# Editing a minibinder against TsaE, one step at a time

Our target is the tRNA threonylcarbamoyladenosine biosynthesis protein TsaE from Pseudogracilibacillus, an ATPase family member that helps bacteria make a modified tRNA base. The binder is a 91-residue helical minibinder.

Target: MVFQITTNNEDETKQLAFVLGKLLRRGDVLTLEGDLGAGKTTFTKGIAKGLGIKRNVTSPTFTILKQYEGTMPLYHIDAYRLEHSEEDIGFDEFIYGDGVTIIEWPMFIREYLPENIMKITIQFVEETKRTIKLELDMEREEQVQQAFEAMKEDE

Starting binder: HSEGSIDSLSKKQRLELYAKILEELEDLLEEAENDKEIQAQMDKFFKRFGDESEDFKEMFEYYNKNKKKNVREATKDIIKMMKKLLKEVKQ

The predicted pose of the binder on its target:
Amino acid sequence: MVFQITTNNEDETKQLAFVLGKLLRRGDVLTLEGDLGAGKTTFTKGIAKGLGIKRNVTSPTFTILKQYEGTMPLYHIDAYRLEHSEEDIGFDEFIYGDGVTIIEWPMFIREYLPENIMKITIQFVEETKRTIKLELDMEREEQVQQAFEAMKEDE
Amino acid sequence: HSEGSIDSLSKKQRLELYAKILEELEDLLEEAENDKEIQAQMDKFFKRFGDESEDFKEMFEYYNKNKKKNVREATKDIIKMMKKLLKEVKQ
Repeated sequence: MVFQITTNNEDETKQLAFVLGKLLRRGDVLTLEGDLGAGKTTFTKGIAKGLGIKRNVTSPTFTILKQYEGTMPLYHIDAYRLEHSEEDIGFDEFIYGDGVTIIEWPMFIREYLPENIMKITIQFVEETKRTIKLELDMEREEQVQQAFEAMKEDE
Repeated sequence: HSEGSIDSLSKKQRLELYAKILEELEDLLEEAENDKEIQAQMDKFFKRFGDESEDFKEMFEYYNKNKKKNVREATKDIIKMMKKLLKEVKQ
């Protein structure tokens, strides 16, 4: 089942990501796709907040991998141009580890990813509006939808 | 991949990329304990981005000329160049 939510601004995108972050479990692997400018960093910061991470979370554009500590470890990977990289990052340690792994630019390492992963796609609609496609399991899709809708009603 | 080069990005995509790079570079200067750590991370930065556009190639050449004297100041100068690029793309 494909679950889509339209967000009207950056705060709503962060709120959706925050809700998802609180529902993640150890071993979860998420891929994050979308054009640059779509809000991938905003979404990642929201997930990190949902995991209780206090540090500033930045996209690892040149560091490739950053690790954070929250309610569980967060492994943030940017796979841009790693297909032909000379550096061996050891992705298996993180993907099959005991934390949550978020992968940006997953198409560069798609053949190394497990089949059962969560896919997040962020598409530009206009100015501050985005469509966020969430390909999770059915239970988590329902939980995310209910929690996000409840959060918006309290506005 | 050459298909992911900065020159192929839209104006909005370049703005977001430059903002992400700036945030990461500023965090590097705040978090690094010594010049060796800064240099190691800046080497990664230019390995990944140094040939992505003419602007980045020019920054790479500048950095290589000036890092020997003071790597922290050379990195601050790169941040200034990135801020200028961001302003120019907005205009």

Everything here is computed: the structures are models, and each verdict reflects how a structure prediction model rates the variant's interface, not a laboratory measurement.

Let's look at the site. The target offers a loop from N56 to I64, with F62 as a greasy landmark, a second loop around Y80 and R81, and a patch near K40, T41 and L36. In the starting model, the binder's helix 1 lies across much of this. Binder E16 and Q13 sit at L36, K20 and E23 lie near T41, and E24 and L25 meet F62. From helix 2, F45 and F49 also reach F62, while R48 pairs with D78. Just beyond, E52 pairs with R81.

## R48Y and E52Y

We begin with two tyrosines, at R48 on helix 2 and E52 in the loop after it. Together they are predicted to be severely damaging, so the starting design remains the running best. Before the edits, R48 has a salt bridge with D78 and hydrogen bonds to the backbone of T61, and E52 has a salt bridge with R81. Afterwards the model settles on no reliable placement. A likely reason is that tyrosine is uncharged and can't replace either salt bridge, but the pair doesn't tell us which loss matters more.

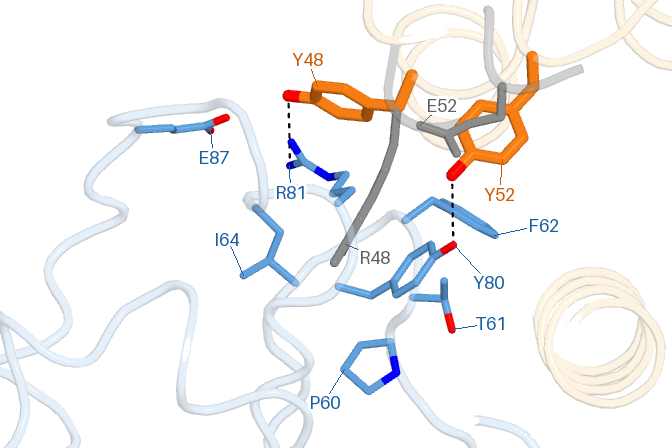
Close-up of R48Y and E52Y, with old side chains gray, new ones orange, and target residues including T61, Y80 and R81 blue. Dashes in these pictures mark polar contacts in a single prediction; the text goes by what most predictions agree on, which may be fewer bonds.

## F45M and F49V

Next, two helix 2 phenylalanines change: F45 to methionine and F49 to valine. The modelled interface deteriorates sharply, and the running best stands. Both rings lie against the target's F62, and F49 also touches T61. With the edits, the binder's position is too uncertain to read. Perhaps the replacements, which lack aromatic rings, fill this surface less well; the two contributions can't be separated.

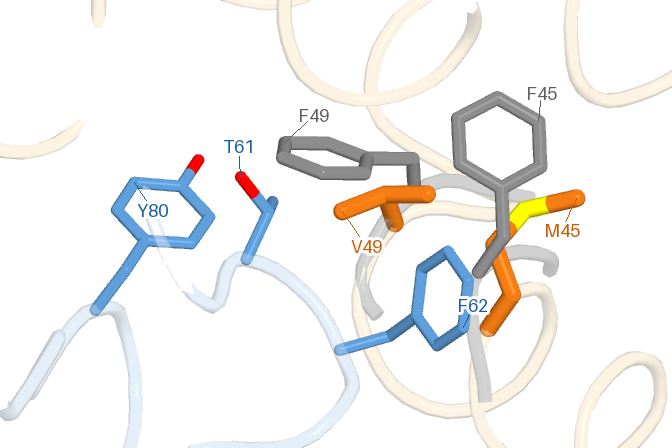
Close-up of F45M and F49V beside the target's T61, F62 and Y80.

## E16Q, K20D and Q41E

Three edits arrive together: E16Q and K20D on helix 1, and Q41E on helix 2. The modelled interface improves, and all three are carried forward as the new running best. The binder also shifts on the target. E16 had touched L36 and G37; Q16 now lies against W105. K20 had contacted T41, S59 and T61; D20 now forms a salt bridge with K40 and a hydrogen bond to W105, despite the nearby acids D78 and E104. Residue 41 grazes F62 and T63 either way.

The shift brings L9 and L17 onto Y80 and Q13 onto W105, while E23 gives up its contacts with K45 and N56. Opposite charges at D20 and K40 plausibly help, but the credit belongs to the group.

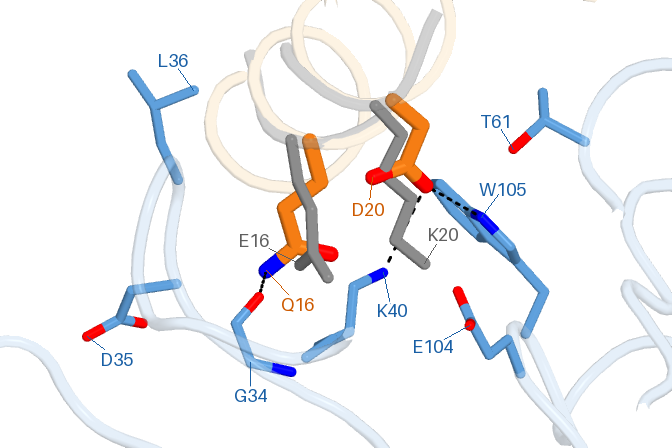
Close-up of K20D and E16Q, with the old binder laid onto the new pose, near the target's K40, E104 and W105.

## H1S and Q16K

From this new running best, H1 becomes serine and Q16 becomes lysine. The pair is predicted to destabilize the complex strongly, so neither edit is kept. H1 only grazes R81, and S1 loses even that. K16 still touches W105 and gains a salt bridge with E104, yet it also comes close to K40. Repulsion between the two lysines may offset the gain, though the contacts alone don't account for so large a drop.

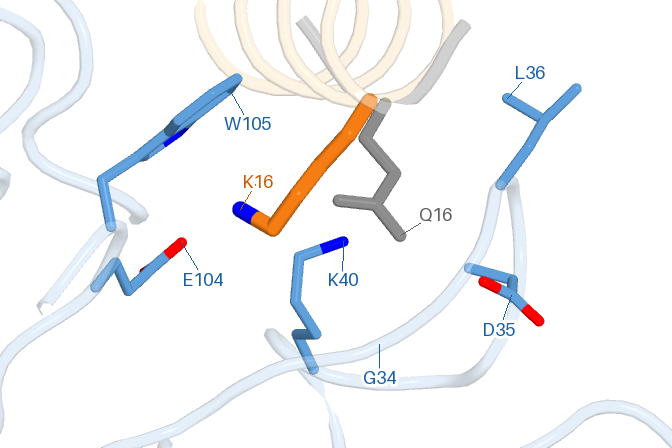
Close-up of Q16K with the target's K40, E104 and W105 among the residues drawn.

## E23L and K90H

Now E23 on helix 1 becomes leucine, and K90 near the far end of the chain becomes histidine. This step is predicted to be highly damaging; the running best is unchanged. In the shifted pose, E23 makes a hydrogen bond to T41. L23 still rests against T41, but its hydrocarbon side chain can't make that bond, which may contribute. K90 has only a slight contact with L36, and H90 has none. The two effects remain entangled.

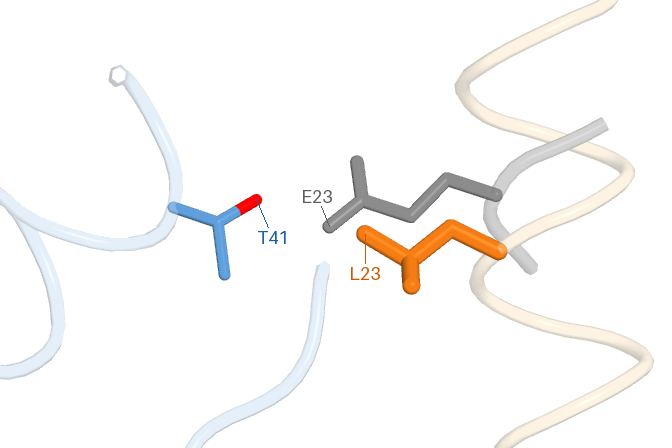
Close-up of E23L beside the target's T41.

## R48W

Here is a single edit, tryptophan for R48. The modelled interface deteriorates plainly, and arginine stays. R48 has been forming a salt bridge with D78, hydrogen bonds to the backbone of T61, D78 and Y80, and contacts with I64. W48 instead hydrogen-bonds to the backbone of F62 and touches F62, I64 and R81, while its own backbone bonds to R81. Nearby, F49 trades T61 for R81, and E52 loses its hydrogen bond to Y80. The new contacts don't appear to compensate, probably because tryptophan has no positive charge to offer D78.

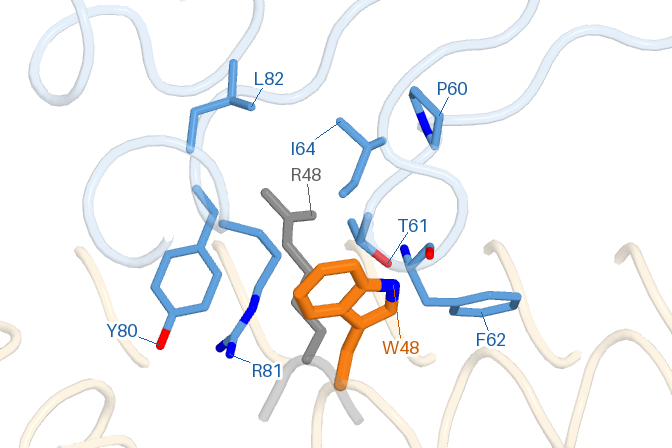
Close-up of R48W among the target's T61, F62, I64, Y80 and R81.

## S2Y and L25Y

Two more tyrosines come in, at S2 in the opening loop and L25 on helix 1. The pair is predicted to be damaging, to a moderate degree, and is set aside. Residue 2 has no lasting contact with the target before or after. L25 lies against F62, and so does Y25. The contacts therefore don't explain the loss; the bulkier, more polar tyrosine may simply suit this spot less well than leucine.

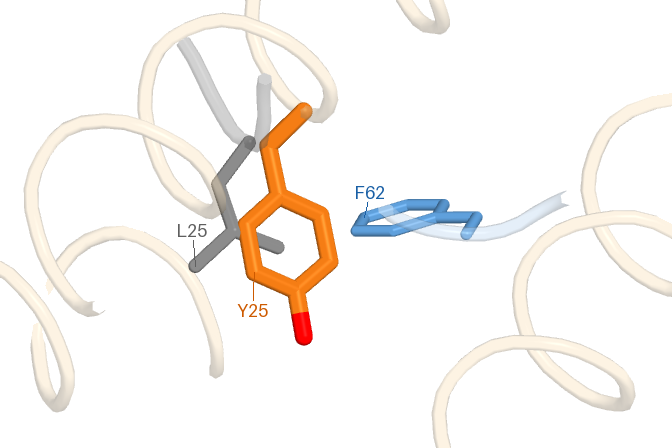
Close-up of L25Y beside the target's F62.

## Q13F and R48Y

On helix 1, Q13 becomes phenylalanine, while R48 becomes tyrosine. Together they are predicted to destabilize the complex severely, and the running best holds. Q13 has been resting on W105, and R48 has been pairing with D78. The model no longer places the binder convincingly, so there are no new contacts to trust. Losing arginine's charge opposite D78 is a plausible cause, but Q13F could contribute too.

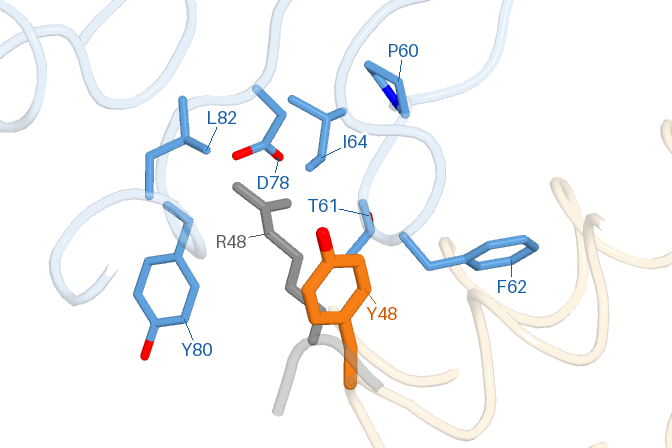
Close-up of R48Y with the target's T61, I64, D78 and Y80 among the residues drawn.

## A19L and L25D

This step enlarges A19 to leucine and turns L25 into aspartate, both on helix 1. The modelled interface deteriorates heavily, and neither edit survives. A19 touches L36, and L25 touches F62; in the variant, no dependable arrangement emerges. Putting a negative charge against the greasy F62 is a likely problem, although the extra bulk at residue 19 may matter as well.

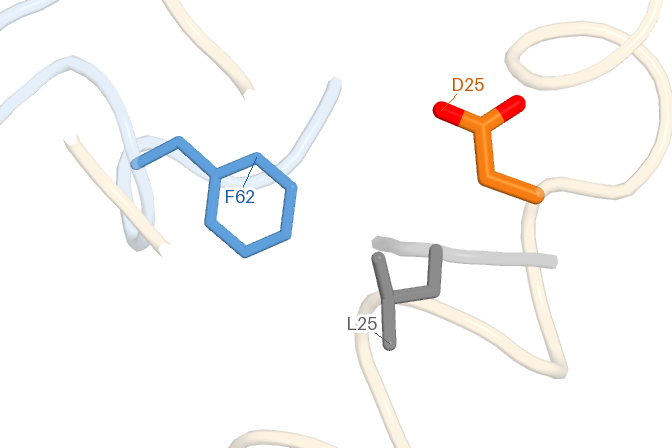
Close-up of L25D beside the target's F62, with the variant laid onto the earlier design's pose.

## D20I

Alone this time, D20 becomes isoleucine. The edit is predicted to be severely damaging, so aspartate remains. D20 holds a salt bridge with K40 and a hydrogen bond to W105. Isoleucine can make neither, which probably explains much of the loss, although the variant's uncertain pose gives us no replacement contacts to compare.

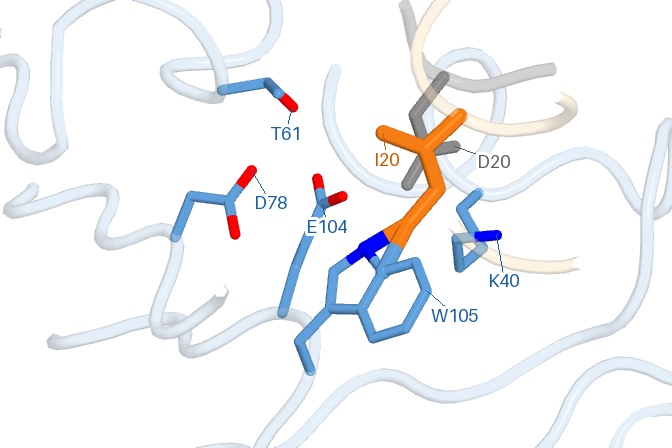
Close-up of D20I with the target's K40, D78, E104 and W105 among the residues drawn.

## E24Y

We move one turn along helix 1, where E24 alone becomes tyrosine. The modelled interface deteriorates greatly, and the running best stays put. E24 touches S59, T61 and F62 and hydrogen-bonds to the backbone of T61 and F62. With tyrosine, the model loses its grip on where the binder sits. The larger ring may be too bulky for this position.

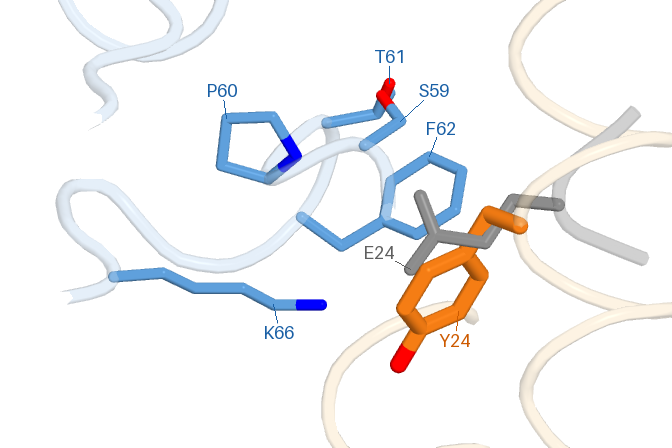
Close-up of E24Y with the target's S59, P60, T61, F62 and K66.

## L25M

Next door, L25 becomes methionine, again a single edit. It is predicted to be tolerated, with essentially no change, so the running best keeps leucine. Both side chains lie on F62. That fits their chemistry: both are flexible, uncharged and greasy.

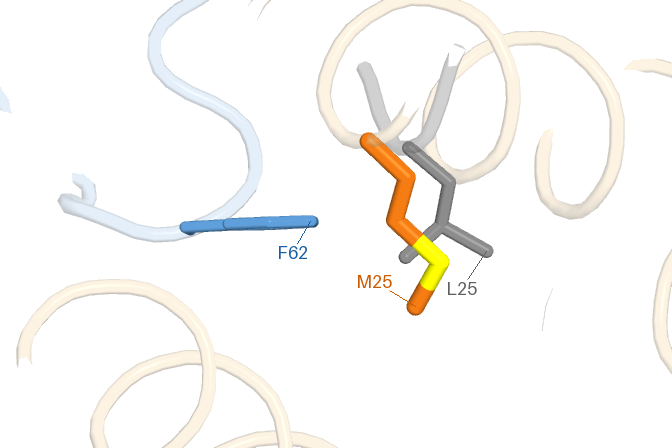
Close-up of L25M beside the target's F62.

## E24A

Back at E24, the edit is now alanine. The modelled interface improves, and A24 joins the running best. On paper this looks like a sacrifice: the hydrogen bonds to the backbone of T61 and F62 disappear, as do the contacts with S59 and T61. Only a contact with F62 remains. Since tyrosine fails here and alanine gains, a small, uncharged side chain may suit this close approach better.

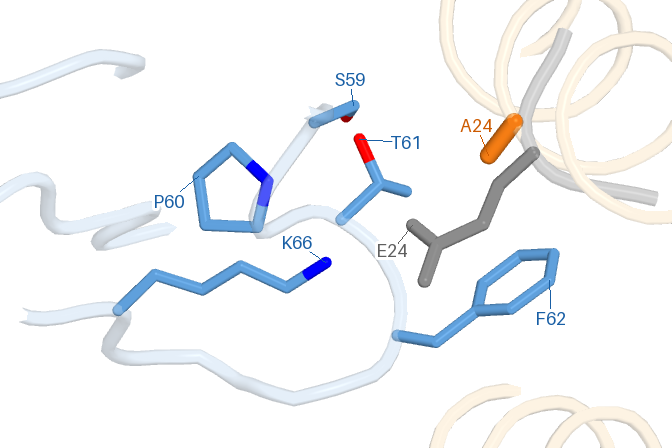
Close-up of E24A with the target's S59, P60, T61, F62 and K66.

## D20E and E31D

Two acids change length: D20 becomes glutamate, and E31, farther along helix 1, becomes aspartate. The pair is predicted to be damaging, though not drastically, and is not adopted. E20 keeps the salt bridge with K40 and the hydrogen bond to W105, and even adds contact with W105. E31 has a hydrogen bond to N56, whereas the shorter D31 barely reaches it. That lost bond may contribute, but a poorer fit at residue 20 can't be excluded.

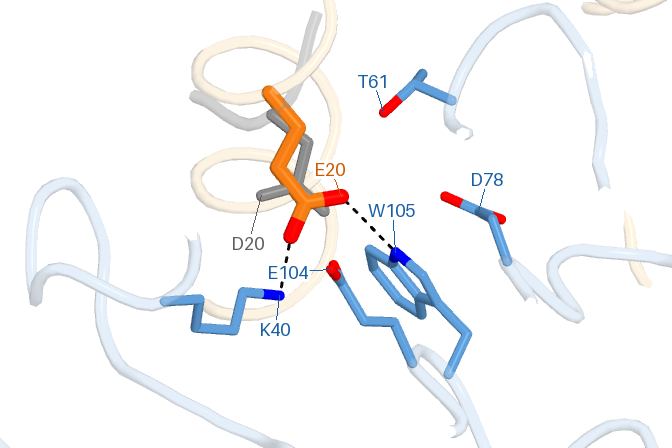
Close-up of D20E with the target's K40, D78, E104 and W105 among the residues drawn.

## S5G and D27E

S5 in the opening loop becomes glycine, and D27 on helix 1 becomes glutamate. The pair is predicted to be advantageous, and both edits enter the running best. S5 gives up hydrogen bonds to Y80 and R81, leaving G5 with only a light touch on R81. D27 had no lasting target contact; E27 meets T58 and hydrogen-bonds to the backbone of S59. Glutamate's extra length plausibly makes that reach possible, but the two edits haven't been tested apart.

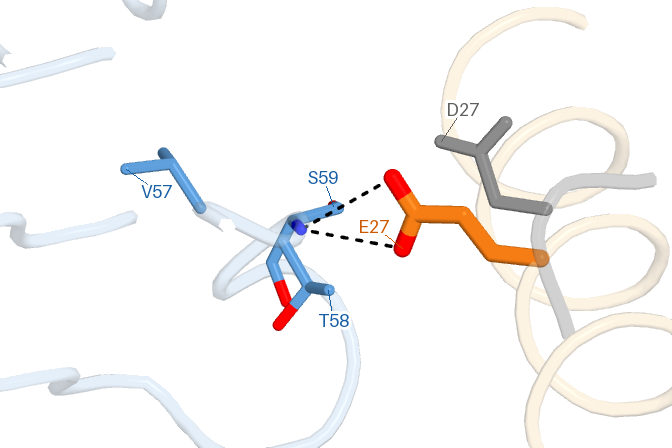
Close-up of D27E with the target's V57, T58 and S59.

## E33P and M82Q

Our last step puts proline at E33, in the loop after helix 1, and glutamine at M82 on helix 4. The modelled interface deteriorates severely, and the running best stands. Neither original residue touches the target, so direct contacts offer no explanation. Proline restricts the backbone, which may disturb the binder's own fold, but M82Q could also contribute.

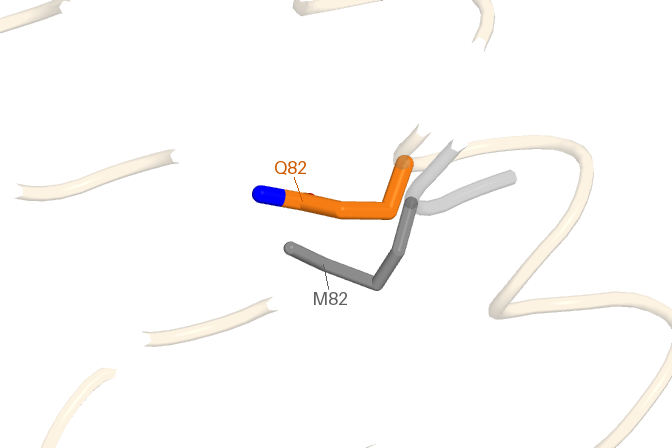
Close-up of M82Q, with the variant laid onto the earlier design's pose and no target residue close enough to be drawn.

## The final design

The overall best is the design reached with S5G and D27E. It also carries E16Q, K20D, E24A and Q41E, and its modelled interface is far better than the starting one.

Final binder: HSEGGIDSLSKKQRLQLYADILEALEELLEEAENDKEIQAEMDKFFKRFGDESEDFKEMFEYYNKNKKKNVREATKDIIKMMKKLLKEVKQ

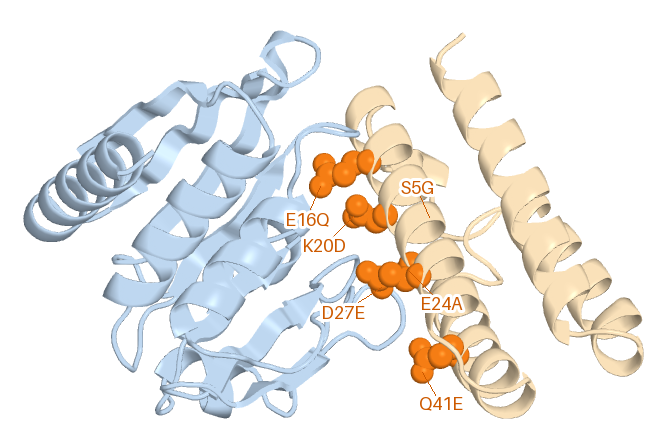
The whole final complex, with the target pale blue, the binder pale orange, and side chains that differ from the start shown as orange spheres.

## What this target wants

The predictions favor a binder whose helix 1 combines charge, polarity and small size in the right places. Opposite K40, residue 20 should be acidic: aspartate serves well, isoleucine alone fails badly, and glutamate remains unresolved because it was tested with E31D. Glutamine at 16 suits W105 in the final model, while lysine there is suspect, though tested only alongside H1S.

Around F62, residue 24 favors alanine over glutamate and, by a wide margin, over tyrosine. Residue 25 accepts leucine or methionine; tyrosine and aspartate look unfavorable, but each came with another edit. Phenylalanines at 45 and 49 are the safer choice, since replacing both together is costly.

Across from D78, residue 48 should stay arginine. Tryptophan alone weakens the predicted interface, and both pairs containing tyrosine fare much worse. Acids at 23, 27, 31 and 52 have useful modelled partners in T41, S59, N56 and R81, although none of these positions was tested alone.

The broader lesson is to match charge at K40 and D78, keep greasy contacts at F62, and avoid bulk at residue 24. Counting contacts isn't enough: E24A loses hydrogen bonds and still improves the prediction.